Client: The target is a DUF2087 domain-containing protein from Microbacteriaceae.

Its sequence is: MENTHDTGDWRPLLAALANDDARSIYAQIVLGASPSLEPSKQATKRTGKALRLLLRAKLVVEEDGVFEAPADALLRALEAGAPARKTGVDRFLNDGRIVQYPAQPAEREELLRWVAGQTLADGETLDERDMTERLRRFHEDPAGLRRYLVDFALIERTRSGSEYRRATDARRSSPEDDSAI

The starting minibinder is: SELEDLFYRRSSEILQKSKNPRVKQLVMLMAAQPDKALELVREKGAAEVMEGFSEEDRRAVEEILRIYRRIRQ

Predicted structure:
């Protein structure tokens, strides 16, 4: 089993461009020129080797005898090797657990809404024990987390009083929605 | 080998003399990946691959293809 998330695609690209012939040939292809070194037997062999290095590194592609340098080859290599950026709710998590509840209410609601979605499917009901067990993976105080979810109206107790379900998160489009028609 | 030397010598002569960029690209494909160049010609046909080549360039390219086929044997 290979661990590929620490291996960036950029190393083969740099290795290819460290070769002086390959770098010169690459530049010619980028500019739309026919790739060549000096016209000699030895230079022709070196050009062939340089092209093989560029093709293997995927800096150059060949289709029907035409060599091209894809504009995004370097960008793709940078993106493949970059560490994952923490975005969205991930910025409040360590190893999937809440480190500290955000102080800003809008950020806190964002996190809690995500937790509710991870914990209960639409239409699913859970008793308190099962709800608490699911919430434990997110925080060492799952009862406190459950109270936050109720306080933010993201989950609700069922009419029986013994179970929890996803709250209907209807956006108000008009005052008539409160009439429950 | 003597056939490999001939192949590269003839290939460099084409690169020196030809002004047709498609000829140069095909010769470079042969220098880099000659088996793929042979496959390209076989699959698409020589007439299509060499469309627009001068008679001199076509003959020269066909010669280096023949030399490479002998190298493969």
């Amino acid at each position: 089993m290979e661990n590929t998330h620490d291996t960036g695609d950029w190393r083969p690209l740099l290795a290819a461009l460290a070769n002086d012939d390959a770098r010169s040939i690459y530049a010619q292809i980028v500019l739309g020129a026919s790739p060549s070194l000096e016209p000699s037997k030895q230079a022709t062999k070196r050009t062939g080797k340089a092209l093989r290095l560029l093709l293997r590194a995927k800096l150059v592609v060949e289709e029907d005898g035409v060599f091209e340098a894809p504009a995004d080859a370097l960008l793709r290599a940078l993106e493949a090797g970059a560490p994952a950026r923490k975005t969205g709710v991930d910025r409040f998590l360590n190893d999937g657990r809440i480190v500290q509840y955000p102080a800003q209410p809008a950020e806190r609601e964002e996190l809690l809404r995500w937790v509710a979605g991870q914990t209960l499917a639409d239409g699913e009901t859970l008793d308190e024990r099962d709800m608490t067990e699911r919430l434990r993976r997110f925080h060492e105080d799952p009862a406190g987390l459950r109270r936050y979810l109720v306080d933010f109206a993201l989950i609700e107790r069922t009419r029986s009083g013994s179970e929890y379900r996803r709250a209907t998160d209807a956006r108000r489009s008009s005052p008539e929605d409160d009439s429950a028609i | 080998s003597e056939l490999e030397d001939l192949f590269y010598r003839r290939s460099s002569e084409i690169l020196q003399k030809s002004k047709n960029p498609r000829v140069k690209q095909l010769v470079m494909l042969m220098a880099a990946q000659p088996d793929k160049a042979l496959e390209l010609v076989r699959e698409k046909g020589a007439a299509e691959v060499m469309e627009g080549f001068s008679e001199e360039d076509r003959r020269a390219v066909e010669e280096i293809l023949r030399i490479y086929r002998r190298i493969r044997q």

Consultant: All the structures and outcomes here are computed predictions, with no experimental check.

Client: What does Q25Y, in the binder's second helix, do?

Consultant: It ranks lower. Gln25 rests against the target's Val66, whereas the tyrosine candidate cannot be placed reliably on the target. The ring may be too bulky here. The starting design remains the template, meaning the best design so far, on which each candidate is built.

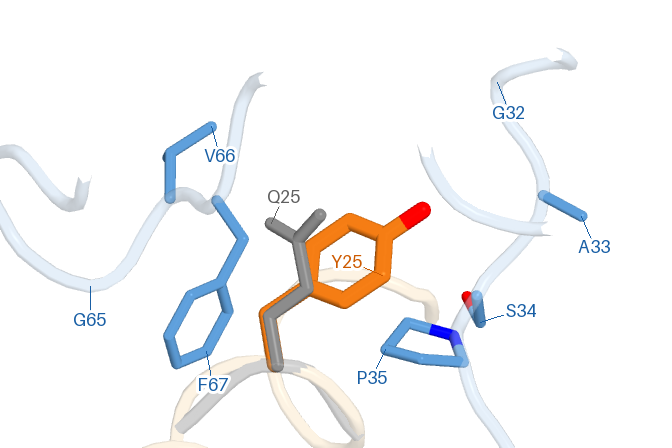
Q25Y is overlaid on the template's pose, with the old side chain gray, the new one orange and target residues, including Gly65, Val66 and Phe67, blue. Only one of the repeated predictions is pictured each time, with dashes for its possible hydrogen bonds; some don't hold up in repeat predictions, and the text doesn't count them.

Client: And L40V with R42E, in the third helix?

Consultant: The modelled interface deteriorates. In the template, Leu40 touches the target's Asp64, while Arg42 has no consistent partner on the target. The candidate has no dependable pose, and the effects of shortening one side chain and reversing the other's charge cannot be separated.

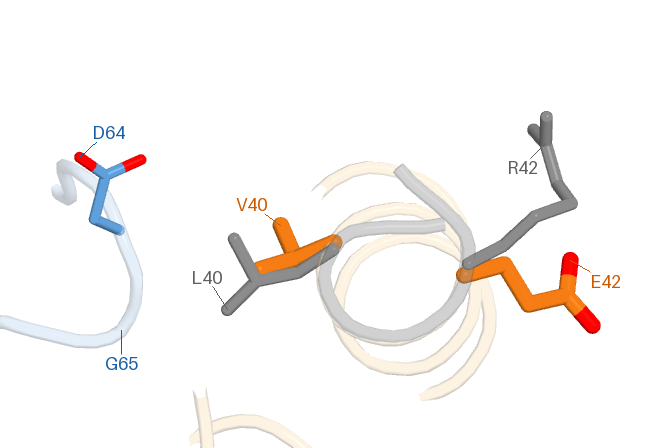
L40V and R42E are superimposed on the template's pose, with target Asp64 and Gly65.

Client: What about A32V, at the end of the second helix?

Consultant: This candidate ranks lower. Ala32 nestles against the target's Gly48 and Leu51, and its backbone hydrogen-bonds to target Arg52. With valine, the binder's placement becomes uncertain, which suggests little room for a branched side chain.

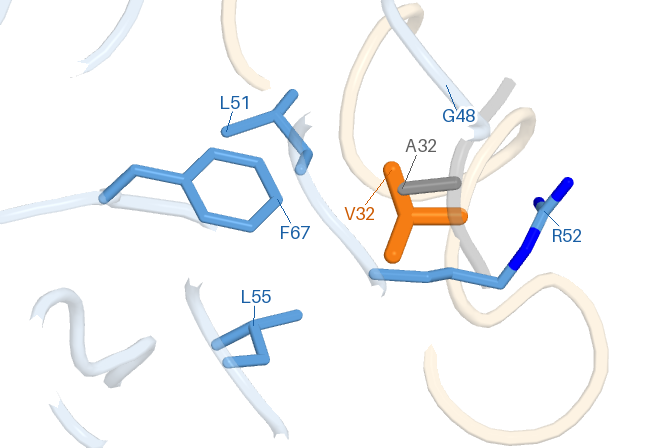
A32V is shown with target Gly48, Leu51 and Arg52.

Client: How do L29Y and L40K fare together?

Consultant: They rank about level with the template, which stays. Like Leu29, Tyr29 in the second helix touches the target's Glu62 and Phe67, and it adds a hydrogen bond to that glutamate and contact with target Gly65. Lys40 keeps the contact with target Asp64 and adds a salt bridge to it. However, the binder's Lys36 loses its salt bridge to Glu62, possibly offsetting the gains.

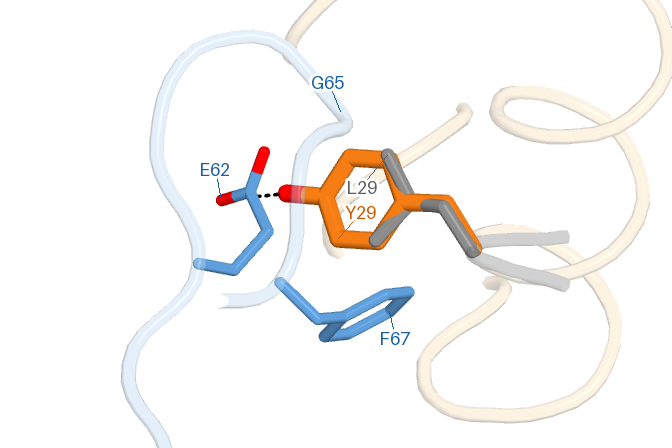
L29Y appears with target Glu62, Gly65 and Phe67.

Client: What happens with D5E, in the first helix?

Consultant: The ranking hardly moves, so Asp5 stays. Either acid forms a salt bridge with the target's Lys41. The longer glutamate also lies against that lysine, to no apparent benefit.

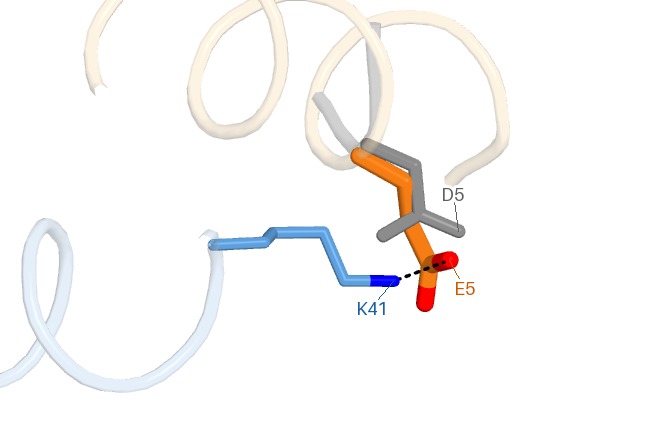
D5E is drawn with target Lys41.

Client: And A32Q?

Consultant: The modelled interface deteriorates. Alanine's close fit against target Gly48 and Leu51 gives way to an unreliable pose. Polar glutamine and nonpolar valine both fall short here, so size is the likely problem.

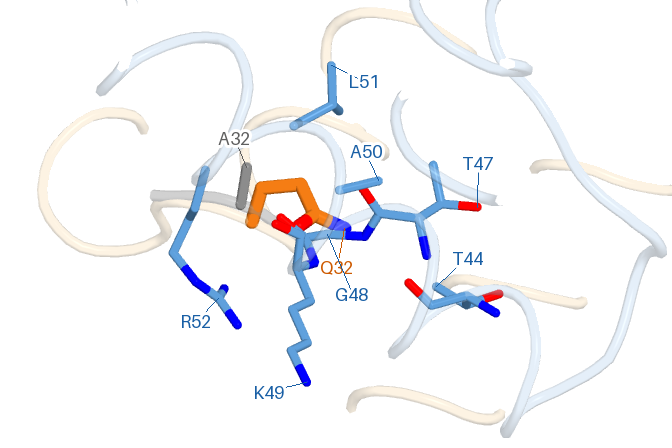
A32Q is laid onto the template's pose near target Gly48, Leu51 and Arg52.

Client: What does Q33P do in the loop that follows?

Consultant: It lowers the ranking. Gln33 leans on the target's Leu55, but no trustworthy arrangement emerges with proline. Proline restricts the backbone and lacks an amide hydrogen, so it may distort this turn.

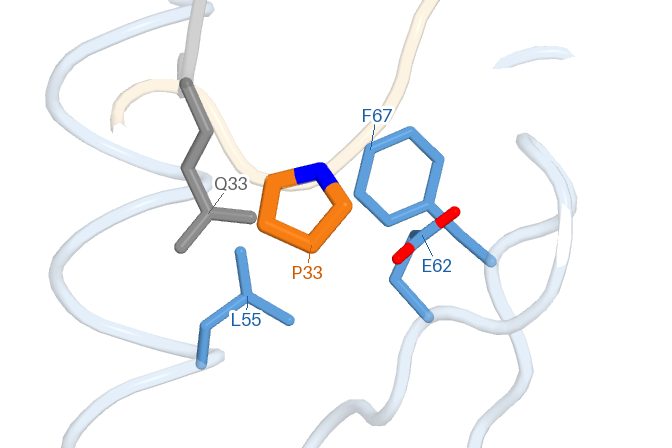
Q33P is overlaid on the template's pose with target Leu55, Glu62 and Phe67.

Client: How about K24Y, in the second helix?

Consultant: That ranks below the template. Lys24 lies against the target's Ser34, and the tyrosine candidate finds no convincing placement. Perhaps a flexible chain suits this target loop better than a rigid ring.

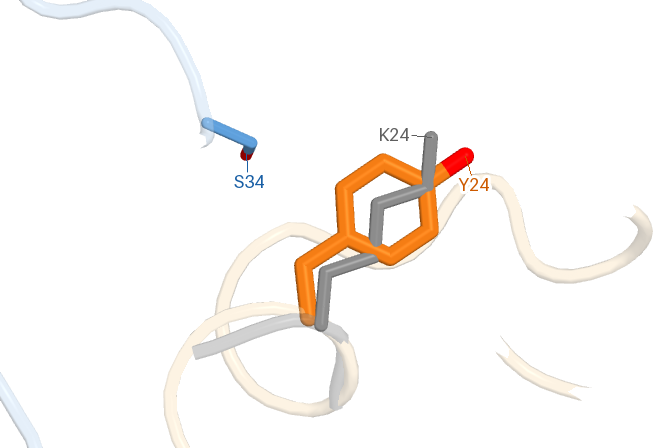
K24Y is superimposed on the template's pose beside target Ser34.

Client: And D5E combined with M28L?

Consultant: The result is essentially a tie, and neither change is kept. Glu5 preserves the salt bridge to target Lys41. In the second helix, Met28 touches the target's Pro35, Thr47 and Leu51. Leucine loses the threonine contact but seems a comparable hydrophobic filler.

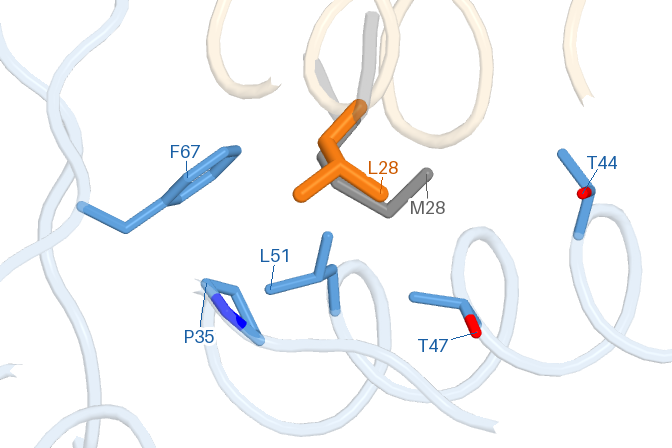
M28L is shown among target Pro35, Thr47 and Leu51.

Client: What about M28N?

Consultant: The modelled interface improves greatly, and this candidate becomes the template. Asn28 still touches target Leu51, but trades methionine's packing against Pro35 and Thr47 for a hydrogen bond to the target backbone at Pro35. A short amide donating to a backbone carbonyl plausibly locates the helix more precisely than a greasy chain does. The gain comes despite losses in the first helix: Asp5 and Tyr8 give up their interactions with target Lys41, and Ser12 its packing against target Ser40.

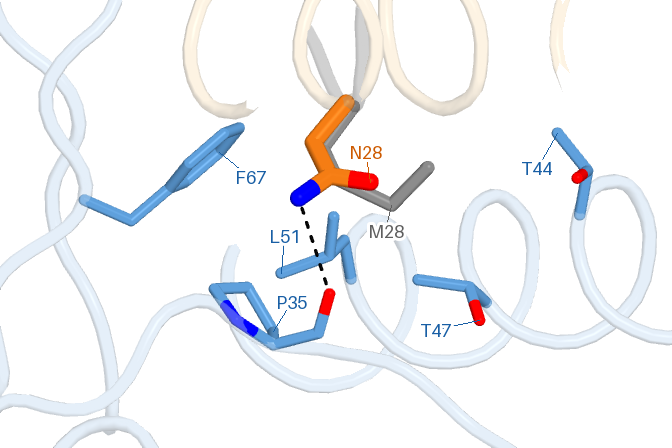
M28N appears with target Pro35, Thr47 and Leu51.

Client: How does Q25S do on that template?

Consultant: It ranks higher and is carried forward. Where Gln25 rests against target Val66, Ser25 hydrogen-bonds to the target backbone at Gly65. The first helix also regains its contacts with the target's Lys41 and Ser40. Taken with the tyrosine result, this suggests that a small polar group suits the position.

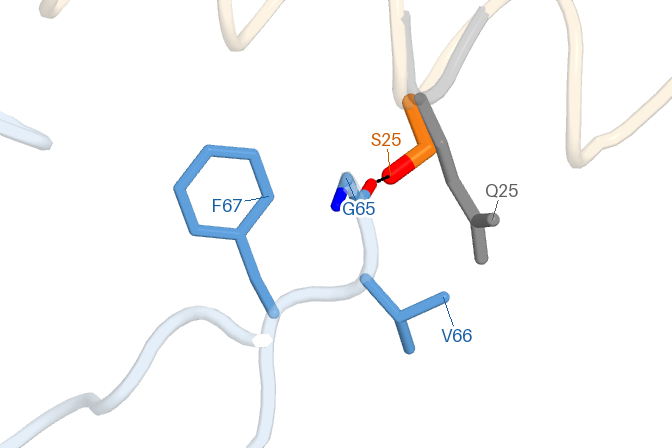
Q25S is drawn with target Gly65, Val66 and Phe67.

Client: And R9E, in the first helix?

Consultant: It makes little difference, so the template stands. Arg9 puts a positive charge near the target's Lys41. Glu9 removes that mismatch and touches the lysine, though without a salt bridge. The repulsion may simply cost little.

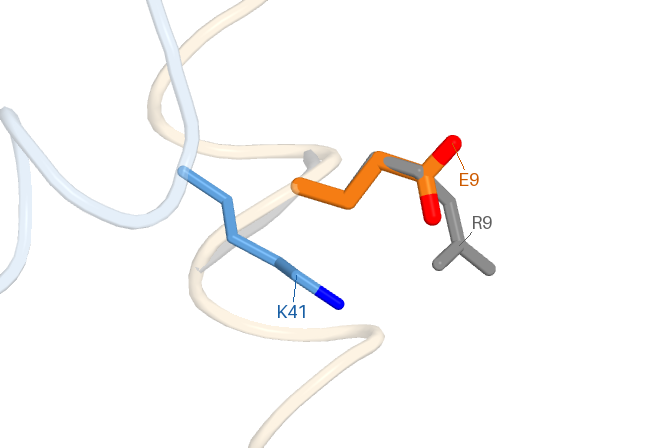
R9E is shown beside target Lys41.

Client: What comes of D5G with A31G?

Consultant: The modelled interface deteriorates sharply. Gly5 cannot form the salt bridge to target Lys41, and the binder's Tyr8 also parts from that lysine. Binder Ser12 loses its packing against target Ser40 while gaining a backbone hydrogen bond to target Thr44. In the second helix, Gly31 keeps alanine's backbone hydrogen bond to target Arg52. Glycine could also loosen both helices, and neither change can be blamed alone.

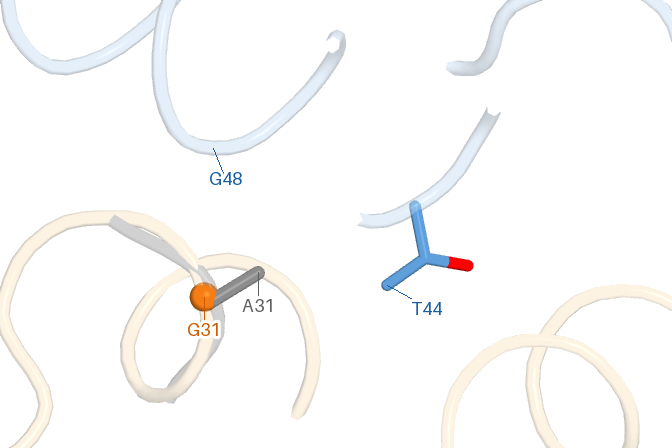
A31G appears with target Thr44 and Gly48.

Client: What does N28F do?

Consultant: It ranks far lower. Phenylalanine's side chain cannot supply asparagine's hydrogen bond to target Pro35, and the complex has no reliable pose. The ring may also crowd the space beside target Leu51.

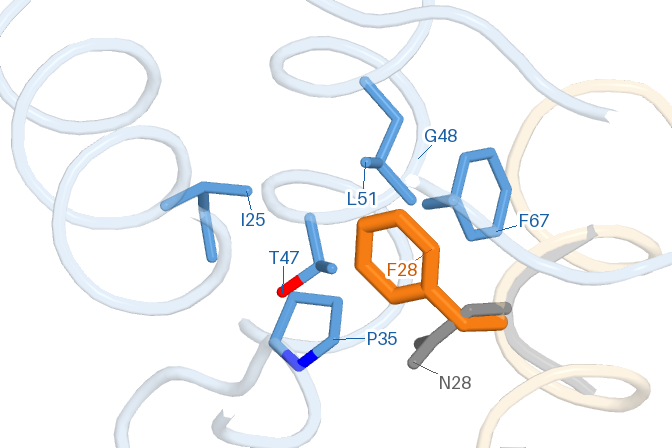
N28F is laid onto the template's pose among target Pro35, Thr47, Leu51 and Phe67.

Client: And N28G?

Consultant: The ranking falls steeply, so Asn28 stays. Glycine loses the bond to target Pro35 and only grazes the target's Leu51 and Phe67. In the first helix, Ser11 and Ser12 gain contacts with target Thr44, while interactions with target Lys41 and a hydrogen bond to target Ser40 disappear. Asparagine's advantage therefore seems to lie in its polar group more than in merely being smaller than methionine.

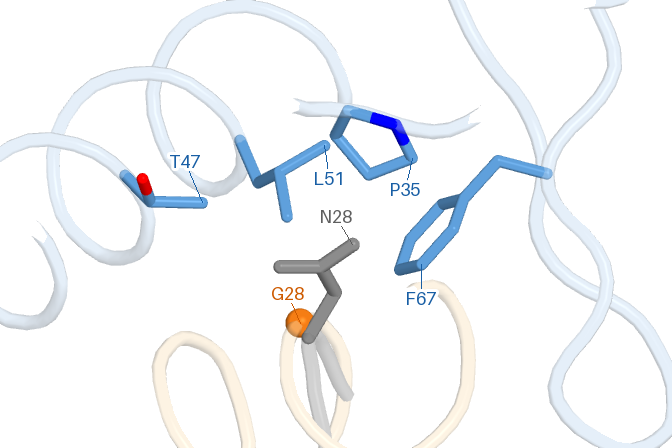
N28G is drawn with target Pro35, Leu51 and Phe67.

Client: How about R9E with A31V?

Consultant: The modelled interface improves, and both changes are kept. Val31 retains the backbone hydrogen bond to target Arg52 and adds packing against the target's Thr44 and Gly48, while binder Leu29 now reaches target Gly65. Glu9 replaces the like charge near target Lys41 but only brushes that residue. Since R9E alone is neutral on the same template, valine probably drives the gain, perhaps by filling the hollow that glycine leaves on the target helix. A joint effect remains possible.

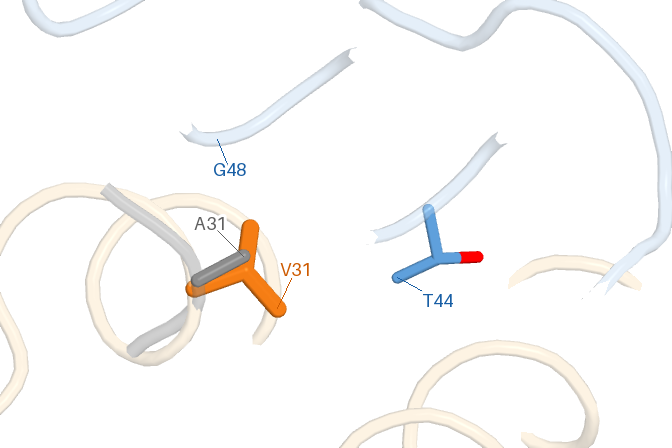
A31V is shown with target Thr44 and Gly48.

Client: Which design ranks highest overall?

Consultant: The one carrying R9E, Q25S, M28N and A31V. It ranks far above the start, and its interface is predicted with confidence.

Its sequence is: SELEDLFYERSSEILQKSKNPRVKSLVNLMVAQPDKALELVREKGAAEVMEGFSEEDRRAVEEILRIYRRIRQ

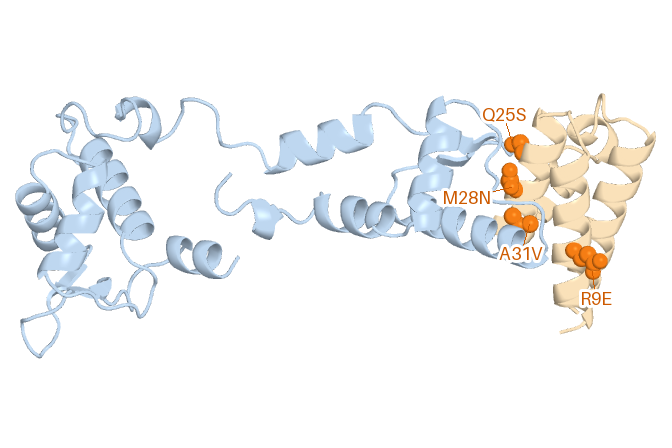
The whole final complex is shown with the target pale blue, the binder pale orange and the side chains that differ from the start as orange spheres.

Client: So what does this target want from a binder?

Consultant: The predictions favor a closely fitting second helix with short polar side chains that reach the target's backbone: above all Asn28 for Pro35, then Ser25 for Gly65. They also favor a modest hydrophobic residue at 31, facing target Thr44 and Gly48, and a small alanine at 32 beside target Leu51, with the backbone at both positions bonding to target Arg52. Leu29 supplies hydrophobic contact with target Phe67.

On one flank, an acid at binder position 5 pairs with target Lys41, with Tyr8 lying alongside and Ser12 hydrogen-bonding to target Ser40 and Thr44. On the other, the binder's Lys36 and Lys44 pair with target Glu62 and Asp64. Of these flanking positions only 5 is varied, so the case for the others rests on modelled contacts alone.

The predictions argue against aromatic rings at binder positions 24, 25 and 28, larger residues at 32, proline at 33 and glycine at 28, as well as the pairs D5G with A31G and L40V with R42E.